The target is a ubiquitin-like domain-containing protein from Nepetoideae.

Target sequence: MASESPADATDDRIRVMMESPTADYYIVLKETSKVEVLMESVRKRWGPEYFTLHHGSQLMESHKKLTAYNVRDGSVIKVSYFAEFP

Starting binder: SNYTLEVEKIGRQEQRGERAIVLRVSLRDKNGNVLATQEALILEEGRVLLPSKEQFYDDLRNGIISEEDYERMYRKLKEAAREYRRELRRQ

Modelled complex:
Amino acid sequence: MASESPADATDDRIRVMMESPTADYYIVLKETSKVEVLMESVRKRWGPEYFTLHHGSQLMESHKKLTAYNVRDGSVIKVSYFAEFP
Amino acid sequence: SNYTLEVEKIGRQEQRGERAIVLRVSLRDKNGNVLATQEALILEEGRVLLPSKEQFYDDLRNGIISEEDYERMYRKLKEAAREYRRELRRQ
Repeated sequence: MASESPADATDDRIRVMMESPTADYYIVLKETSKVEVLMESVRKRWGPEYFTLHHGSQLMESHKKLTAYNVRDGSVIKVSYFAEFP
Repeated sequence: SNYTLEVEKIGRQEQRGERAIVLRVSLRDKNGNVLATQEALILEEGRVLLPSKEQFYDDLRNGIISEEDYERMYRKLKEAAREYRRELRRQ
């Protein structure tokens, strides 16, 4: 019993620029991905800092899909870092 | 001052297995137009995370807000964060 149908959903990949105060980088992922994928990308790059992600004025929540925020190929996601208040 | 400051809880996040409450402060002119906003994260154990002053620089550079307005927003955010922490500790 075998299934040979390839998943064509991978054809929906987009390139997104992650813009932060210190550096910019690109990530390629499915537009149906959850925001969580972007957050993990930031954590892998800069470690366990606290941050928020915005697309335009919208605060992005980790459990929602990129499409919920109208993220498309070429979109810029702003990364904002937070420091502990003494 | 003719400008007003408003603070609201705009959402929640989970980072590193830890829940955070997101607060936003907004500076409005007398007509109600939002001139600037800024955010803070309040962690469940009471830690407060604030953005760096560098993240305000774009608004200052473009002449959107004065340095005095920036300082007012920053102080208001700190006050709100401390009040939220104090409230949690009373429960």

All structures and binding outcomes here are computed predictions, not measurements.

## Step 1

With binder glutamine 13 to leucine, glutamate 18 to valine and valine 48 to alanine, the predicted hold on the target is about as firm as before. Neither design docks convincingly, so these strand replacements reveal little. The starting binder remains the current lead.

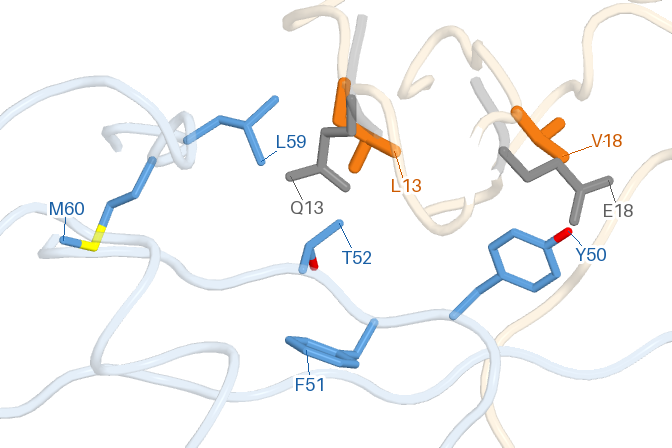
Glutamine 13 to leucine and glutamate 18 to valine, with target Tyr50, Thr52 and Leu59; old side chains are gray, new ones orange and target residues blue. These views use one predicted model apiece and draw its polar contacts as dashes; the description keeps to bonds found in a majority of the models.

## Step 2

Modeling suggests that glutamate 39 to tyrosine, leucine 43 to isoleucine and leucine 49 to glutamate loosen binding. With no reliable pose, contacts cannot explain why. These strand replacements are dropped.

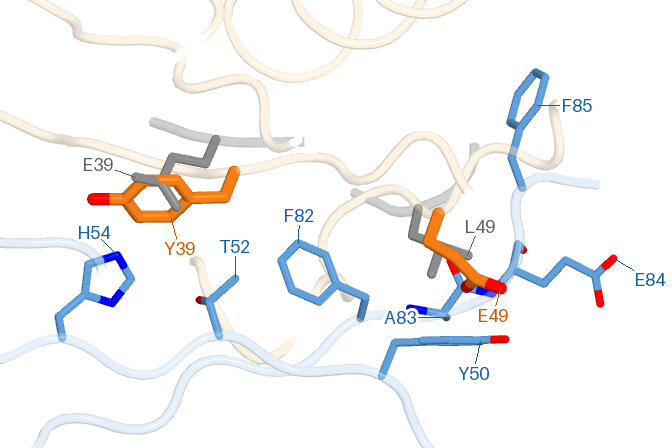
Leucine 49 to glutamate and glutamate 39 to tyrosine, with target Tyr50, His54 and Phe82.

## Step 3

The predicted binding call for glutamate 39 to aspartate and arginine 85 to leucine is little change. The binder's placement is still uncertain, and the current lead stays.

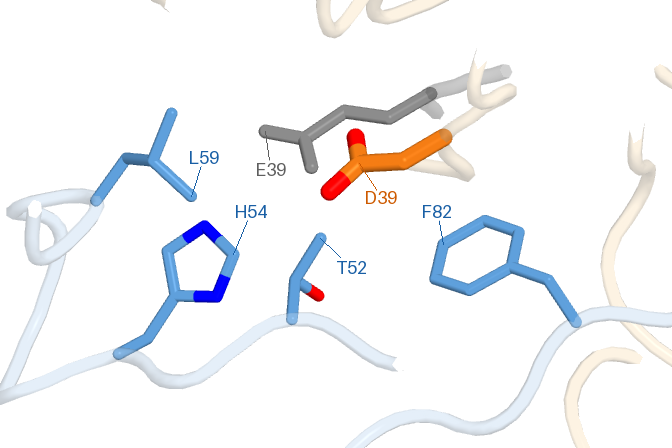
Glutamate 39 to aspartate, with target Thr52, His54 and Phe82.

## Step 4

With arginine 12 to glutamate and leucine 49 to phenylalanine, the binder is predicted to hold far more firmly. A well-defined complex appears, with Phe49 on the binder's fourth strand lying against target Tyr50, Phe82 and Glu84. A ring plausibly suits this aromatic patch, while binder Glu12 makes no lasting contact, though neither replacement is tested alone. Both enter the current lead.

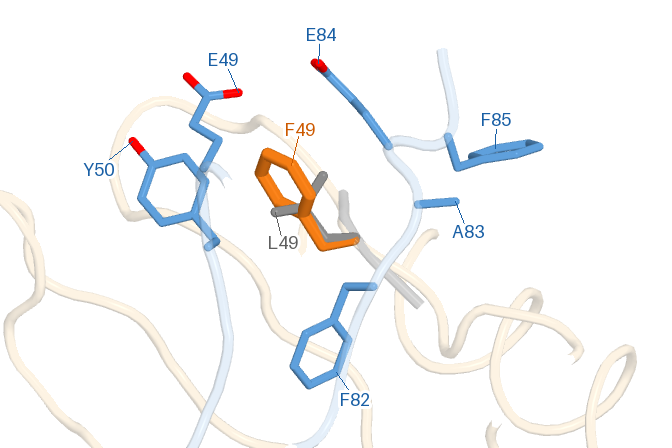
Leucine 49 to phenylalanine, with target Tyr50, Phe82 and Glu84.

## Step 5

The modeled complex suggests that arginine 24 to threonine and leucine 50 to valine greatly loosen binding. Binder position 24 stops grazing target Ser57, and binder Arg47 loses its salt bridge to target Glu49. Binder Val50 keeps leucine's backbone hydrogen bond to target Ala83 and its contact with Phe85. The shorter side chain may pack less fully, but the contacts hardly explain so large a loss. Neither is kept.

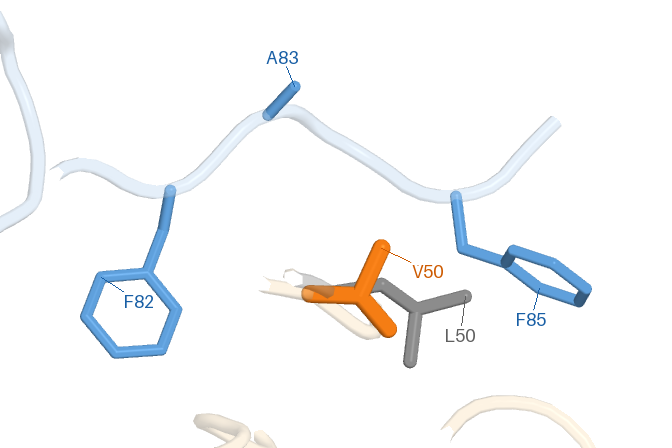
Leucine 50 to valine, with target Phe82, Ala83 and Phe85.

## Step 6

The predicted call for glutamate 14 to valine, alanine 36 to aspartate and glutamate 79 to arginine is a large loss. Binder position 14 goes from brushing target Ser62 to a backbone hydrogen bond with it, while positions 36 and 79 stay off the interface. Binder Arg85 loses its hydrogen bond to target Pro86, but the cause of the drop is unclear. All are discarded.

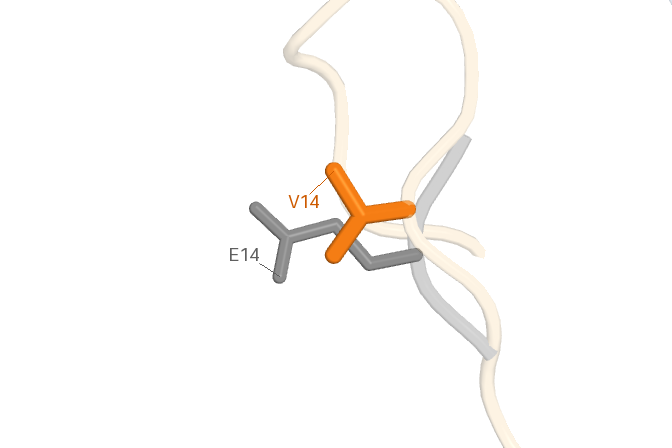
Glutamate 14 to valine, with no target residue close enough to draw.

## Step 7

With glutamate 39 to phenylalanine, phenylalanine 49 to lysine and lysine 78 to arginine, the predicted hold is far weaker. The binder no longer docks reliably. Its Glu39 had hydrogen-bonded to target His54, which a phenylalanine side chain cannot do, and its Lys78 had rested on target Phe85. Losing that bond or the ring at 49 could be responsible. The current lead stands.

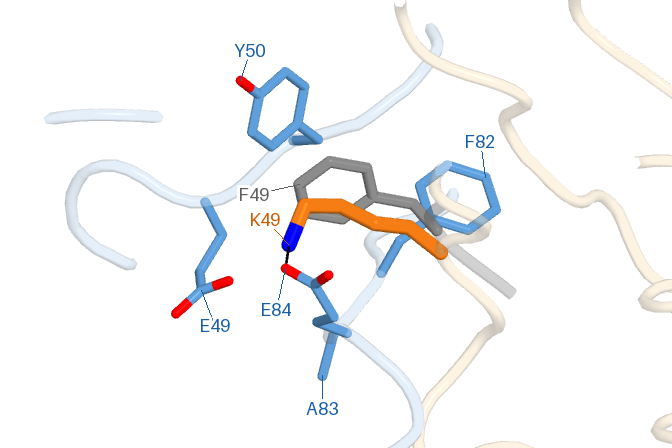
Phenylalanine 49 to lysine, with target Tyr50, Phe82 and Glu84.

## Step 8

Modeling suggests that phenylalanine 49 to lysine, serine 52 to glutamate and lysine 78 to histidine sharply loosen binding. Binder Lys49 forms a salt bridge with target Glu84 but leaves Phe82. In the following loop, binder Glu52 pairs with the backbone of target Tyr81 but brings negative charge near target Glu49. Binder His78 loses target Phe85. The new salt bridge apparently cannot offset the repulsion and lost packing, and none is retained.

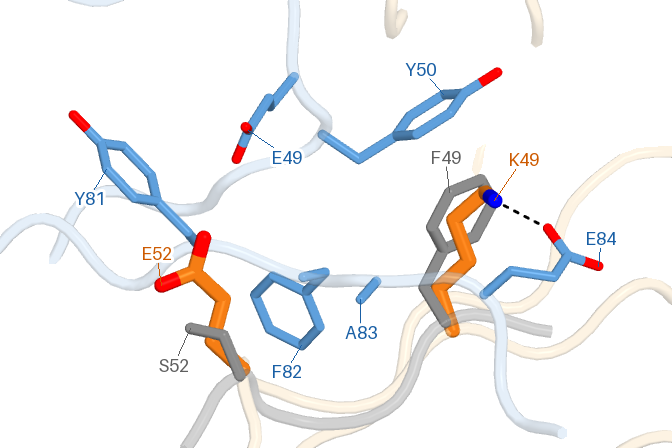
Phenylalanine 49 to lysine and serine 52 to glutamate, with target Glu49, Tyr81, Phe82 and Glu84.

## Step 9

The predicted call for aspartate 58 to phenylalanine, glutamate 79 to arginine and leucine 88 to arginine is a gain. On the binder's first helix, Asp58 had no lasting contact, whereas Phe58 rests on target Pro21. Aromatic rings stack well on proline, making this the likeliest contributor, since neither new arginine engages the target. The salt bridge from binder Arg47 to target Glu49 is lost, apparently affordably. All three join the current lead.

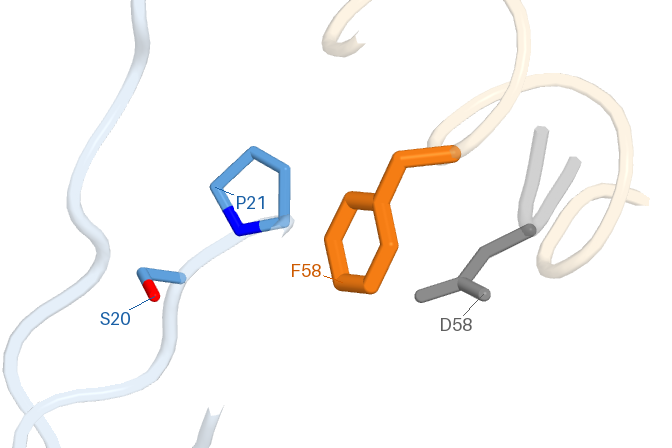
Aspartate 58 to phenylalanine, with target Ser20 and Pro21 and the old binder laid onto the new pose.

## Step 10

With glutamine 13 to isoleucine, phenylalanine 49 to alanine and phenylalanine 58 to aspartate, the binder is expected to hold less firmly. Binder Ile13 meets target Leu59 but gives up glutamine's contact with Thr52 and hydrogen bond to the Met60 backbone. Binder Ala49 only skims the patch its ring covered, and Asp58 leaves target Pro21. Any of these losses could matter. The replacements are dropped.

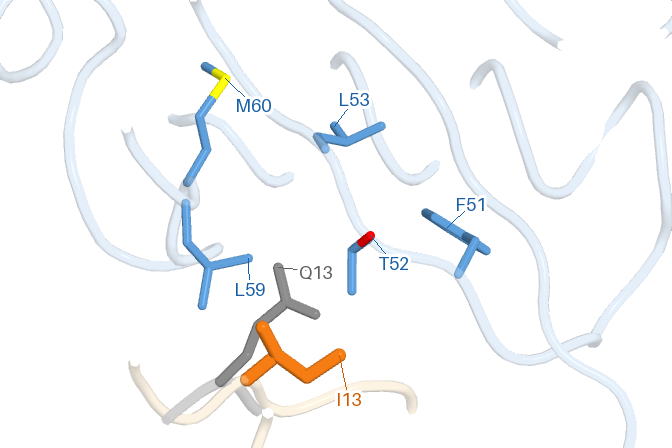
Glutamine 13 to isoleucine, with target Thr52, Leu59 and Met60.

## Step 11

The modeled complex suggests that glycine 11 to leucine and lysine 78 to valine leave binding about unchanged. Binder position 11 shifts its glancing contact from target Leu59 to Glu61. On the binder's second helix, Val78 meets target Phe85 as lysine did, suggesting that this contact needs no charge. The current lead stays.

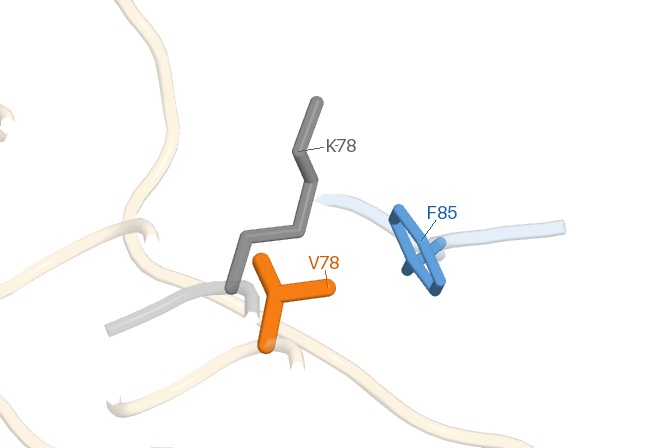
Lysine 78 to valine, with target Phe85.

## Step 12

The predicted call for glutamate 39 to histidine, leucine 43 to phenylalanine and glutamine 55 to histidine is a large loss. Binder His39 still touches target His54 but lacks the hydrogen bond, while binder Phe43 meets target Tyr50 as leucine did. Binder His55 reaches target Pro21 but loses Ser80 and the hydrogen bond to the Tyr81 backbone. The rings seem poor substitutes for those polar contacts. None is kept.

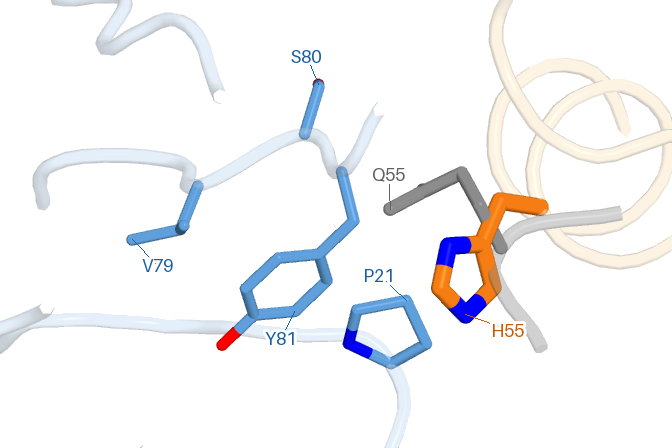
Glutamine 55 to histidine, with target Pro21, Ser80 and Tyr81.

## Step 13

With arginine 16 to aspartate and serine 52 to methionine, the predicted hold is far weaker. No dependable pose remains. Both sit in binder loops, where Arg16 lay against target Tyr50 and Ser52 against target Tyr81 and Phe82. Aspartate may be repelled by target Glu49, or methionine may be too bulky. Both are discarded.

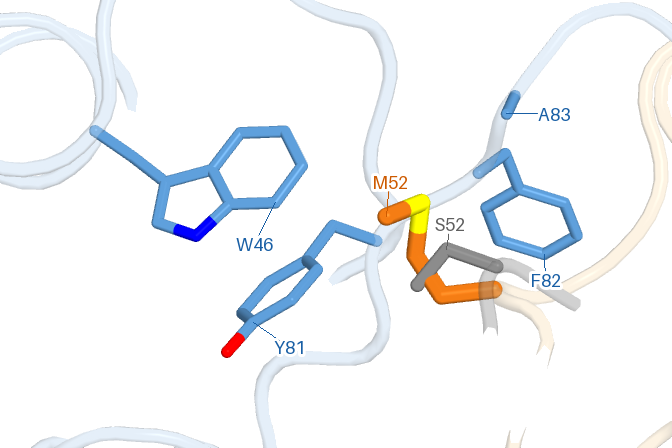
Serine 52 to methionine, with target Tyr81, Phe82 and Ala83.

## Step 14

Modeling suggests that arginine 24 to histidine, leucine 41 to tyrosine and serine 52 to methionine greatly loosen binding. Binder Tyr41 adds contact with target Tyr50 and binder Met52 with target Ala83, while His24 leaves target Ser57. However, binder Gln13 and Gln15 lose hydrogen bonds to the target backbone, and binder Val22 leaves target Leu59. The extra bulk may shift the binder's seating. The current lead stands.

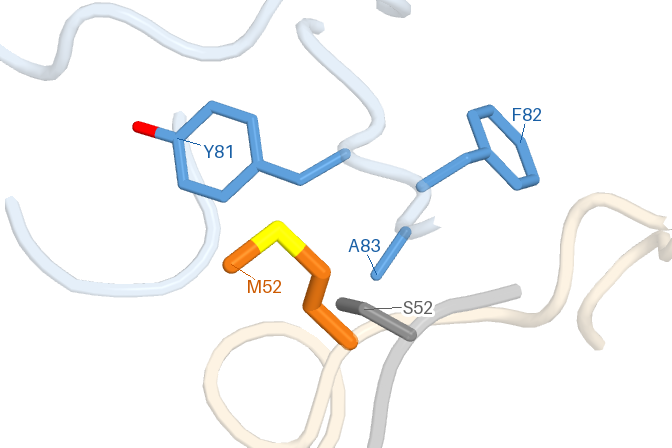
Serine 52 to methionine, with target Tyr81, Phe82 and Ala83.

## Step 15

The predicted call for glutamine 15 to leucine, glutamate 39 to aspartate and isoleucine 42 to valine is essentially no change. Binder Leu15 keeps target Tyr50 but loses Met39 and the hydrogen bond to Phe51. Binder Asp39 preserves the bond to target His54, suggesting that either acid serves, and binder Arg24 gains one there too. Position 42 stays off the interface. The replacements are not adopted.

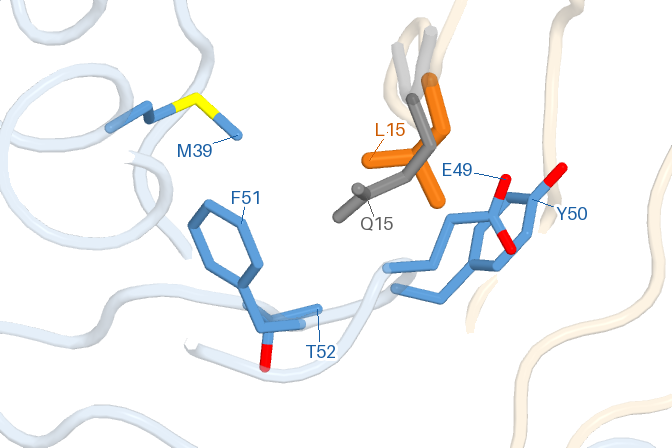
Glutamine 15 to leucine, with target Met39, Tyr50 and Phe51.

## Step 16

With arginine 16 to alanine, leucine 41 to tyrosine and leucine 50 to isoleucine, the predicted hold is about as firm. Binder Ala16 leaves target Tyr50, while Tyr41 extends from target Phe82 to Tyr50, Thr52 and Leu59. Binder Ile50 preserves leucine's contacts. The contacts lost by binder Gln13, Gln15 and Val22 in step 14 vanish again, though others form, so that loss more likely involved Met52 or His24. The current lead stays.

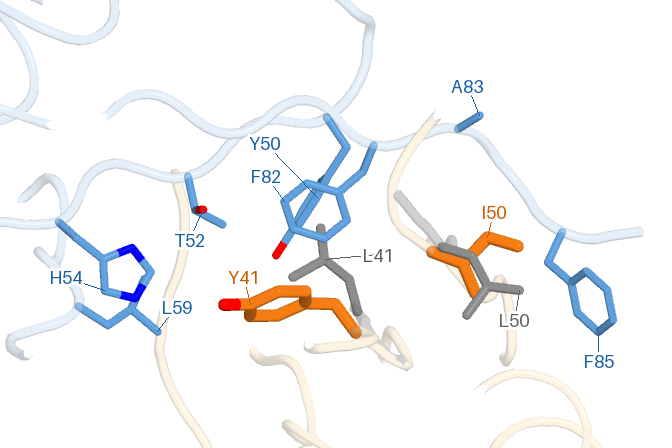
Leucine 41 to tyrosine and leucine 50 to isoleucine, with target Tyr50, Leu59, Phe82 and Phe85.

## Step 17

The modeled complex suggests that glutamine 15 to leucine, valine 25 to leucine and lysine 78 to arginine tighten binding. Binder Leu15 again keeps target Tyr50 while releasing Met39 and Phe51, and binder Gln13 now reaches target Met39 and the Ser62 backbone. Binder Arg78 stays on target Phe85, and Leu25 makes no lasting contact. Leu15 brought no net gain in step 15, so the other replacements or the combination may matter. All three are kept.

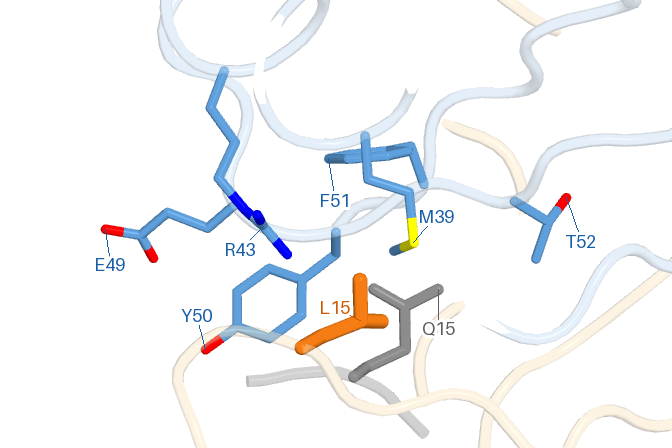
Glutamine 15 to leucine, with target Met39, Tyr50 and Phe51.

## What the predictions favor

The step 17 design is the best overall, predicted to bind far better than the start.

Final binder: SNYTLEVEKIGEQELRGERAIVLRLSLRDKNGNVLATQEALILEEGRVFLPSKEQFYFDLRNGIISEEDYERMYRKLRRAAREYRRERRRQ

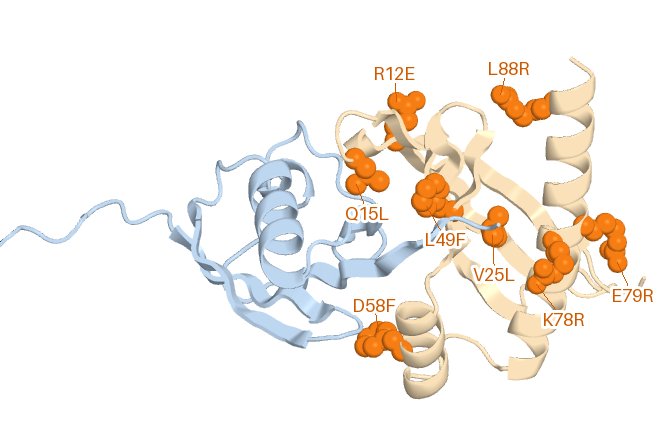
The whole final complex, with the target pale blue, the binder pale orange and side chains that differ from the start as orange spheres.

The predictions favor backbone pairing of binder Val48, Leu50 and Ser52 with target Phe85, Ala83 and Tyr81, surrounded by nonpolar packing. Binder position 49 suits phenylalanine against target Tyr50 and Phe82, and position 58 suits phenylalanine against target Pro21. Target Phe85 accepts leucine or isoleucine at binder position 50, and arginine, lysine or valine at 78.

The favored polar contacts are an acid at binder position 39 for target His54, glutamine at 55 for the target Tyr81 backbone, and glutamine at 13 for the target Met60 and Ser62 backbone.

The models caution against charged or tiny residues at binder position 49, long side chains at 52, rings at 39, and acids near target Glu49. Because replacements always came in groups, each preference is an inference.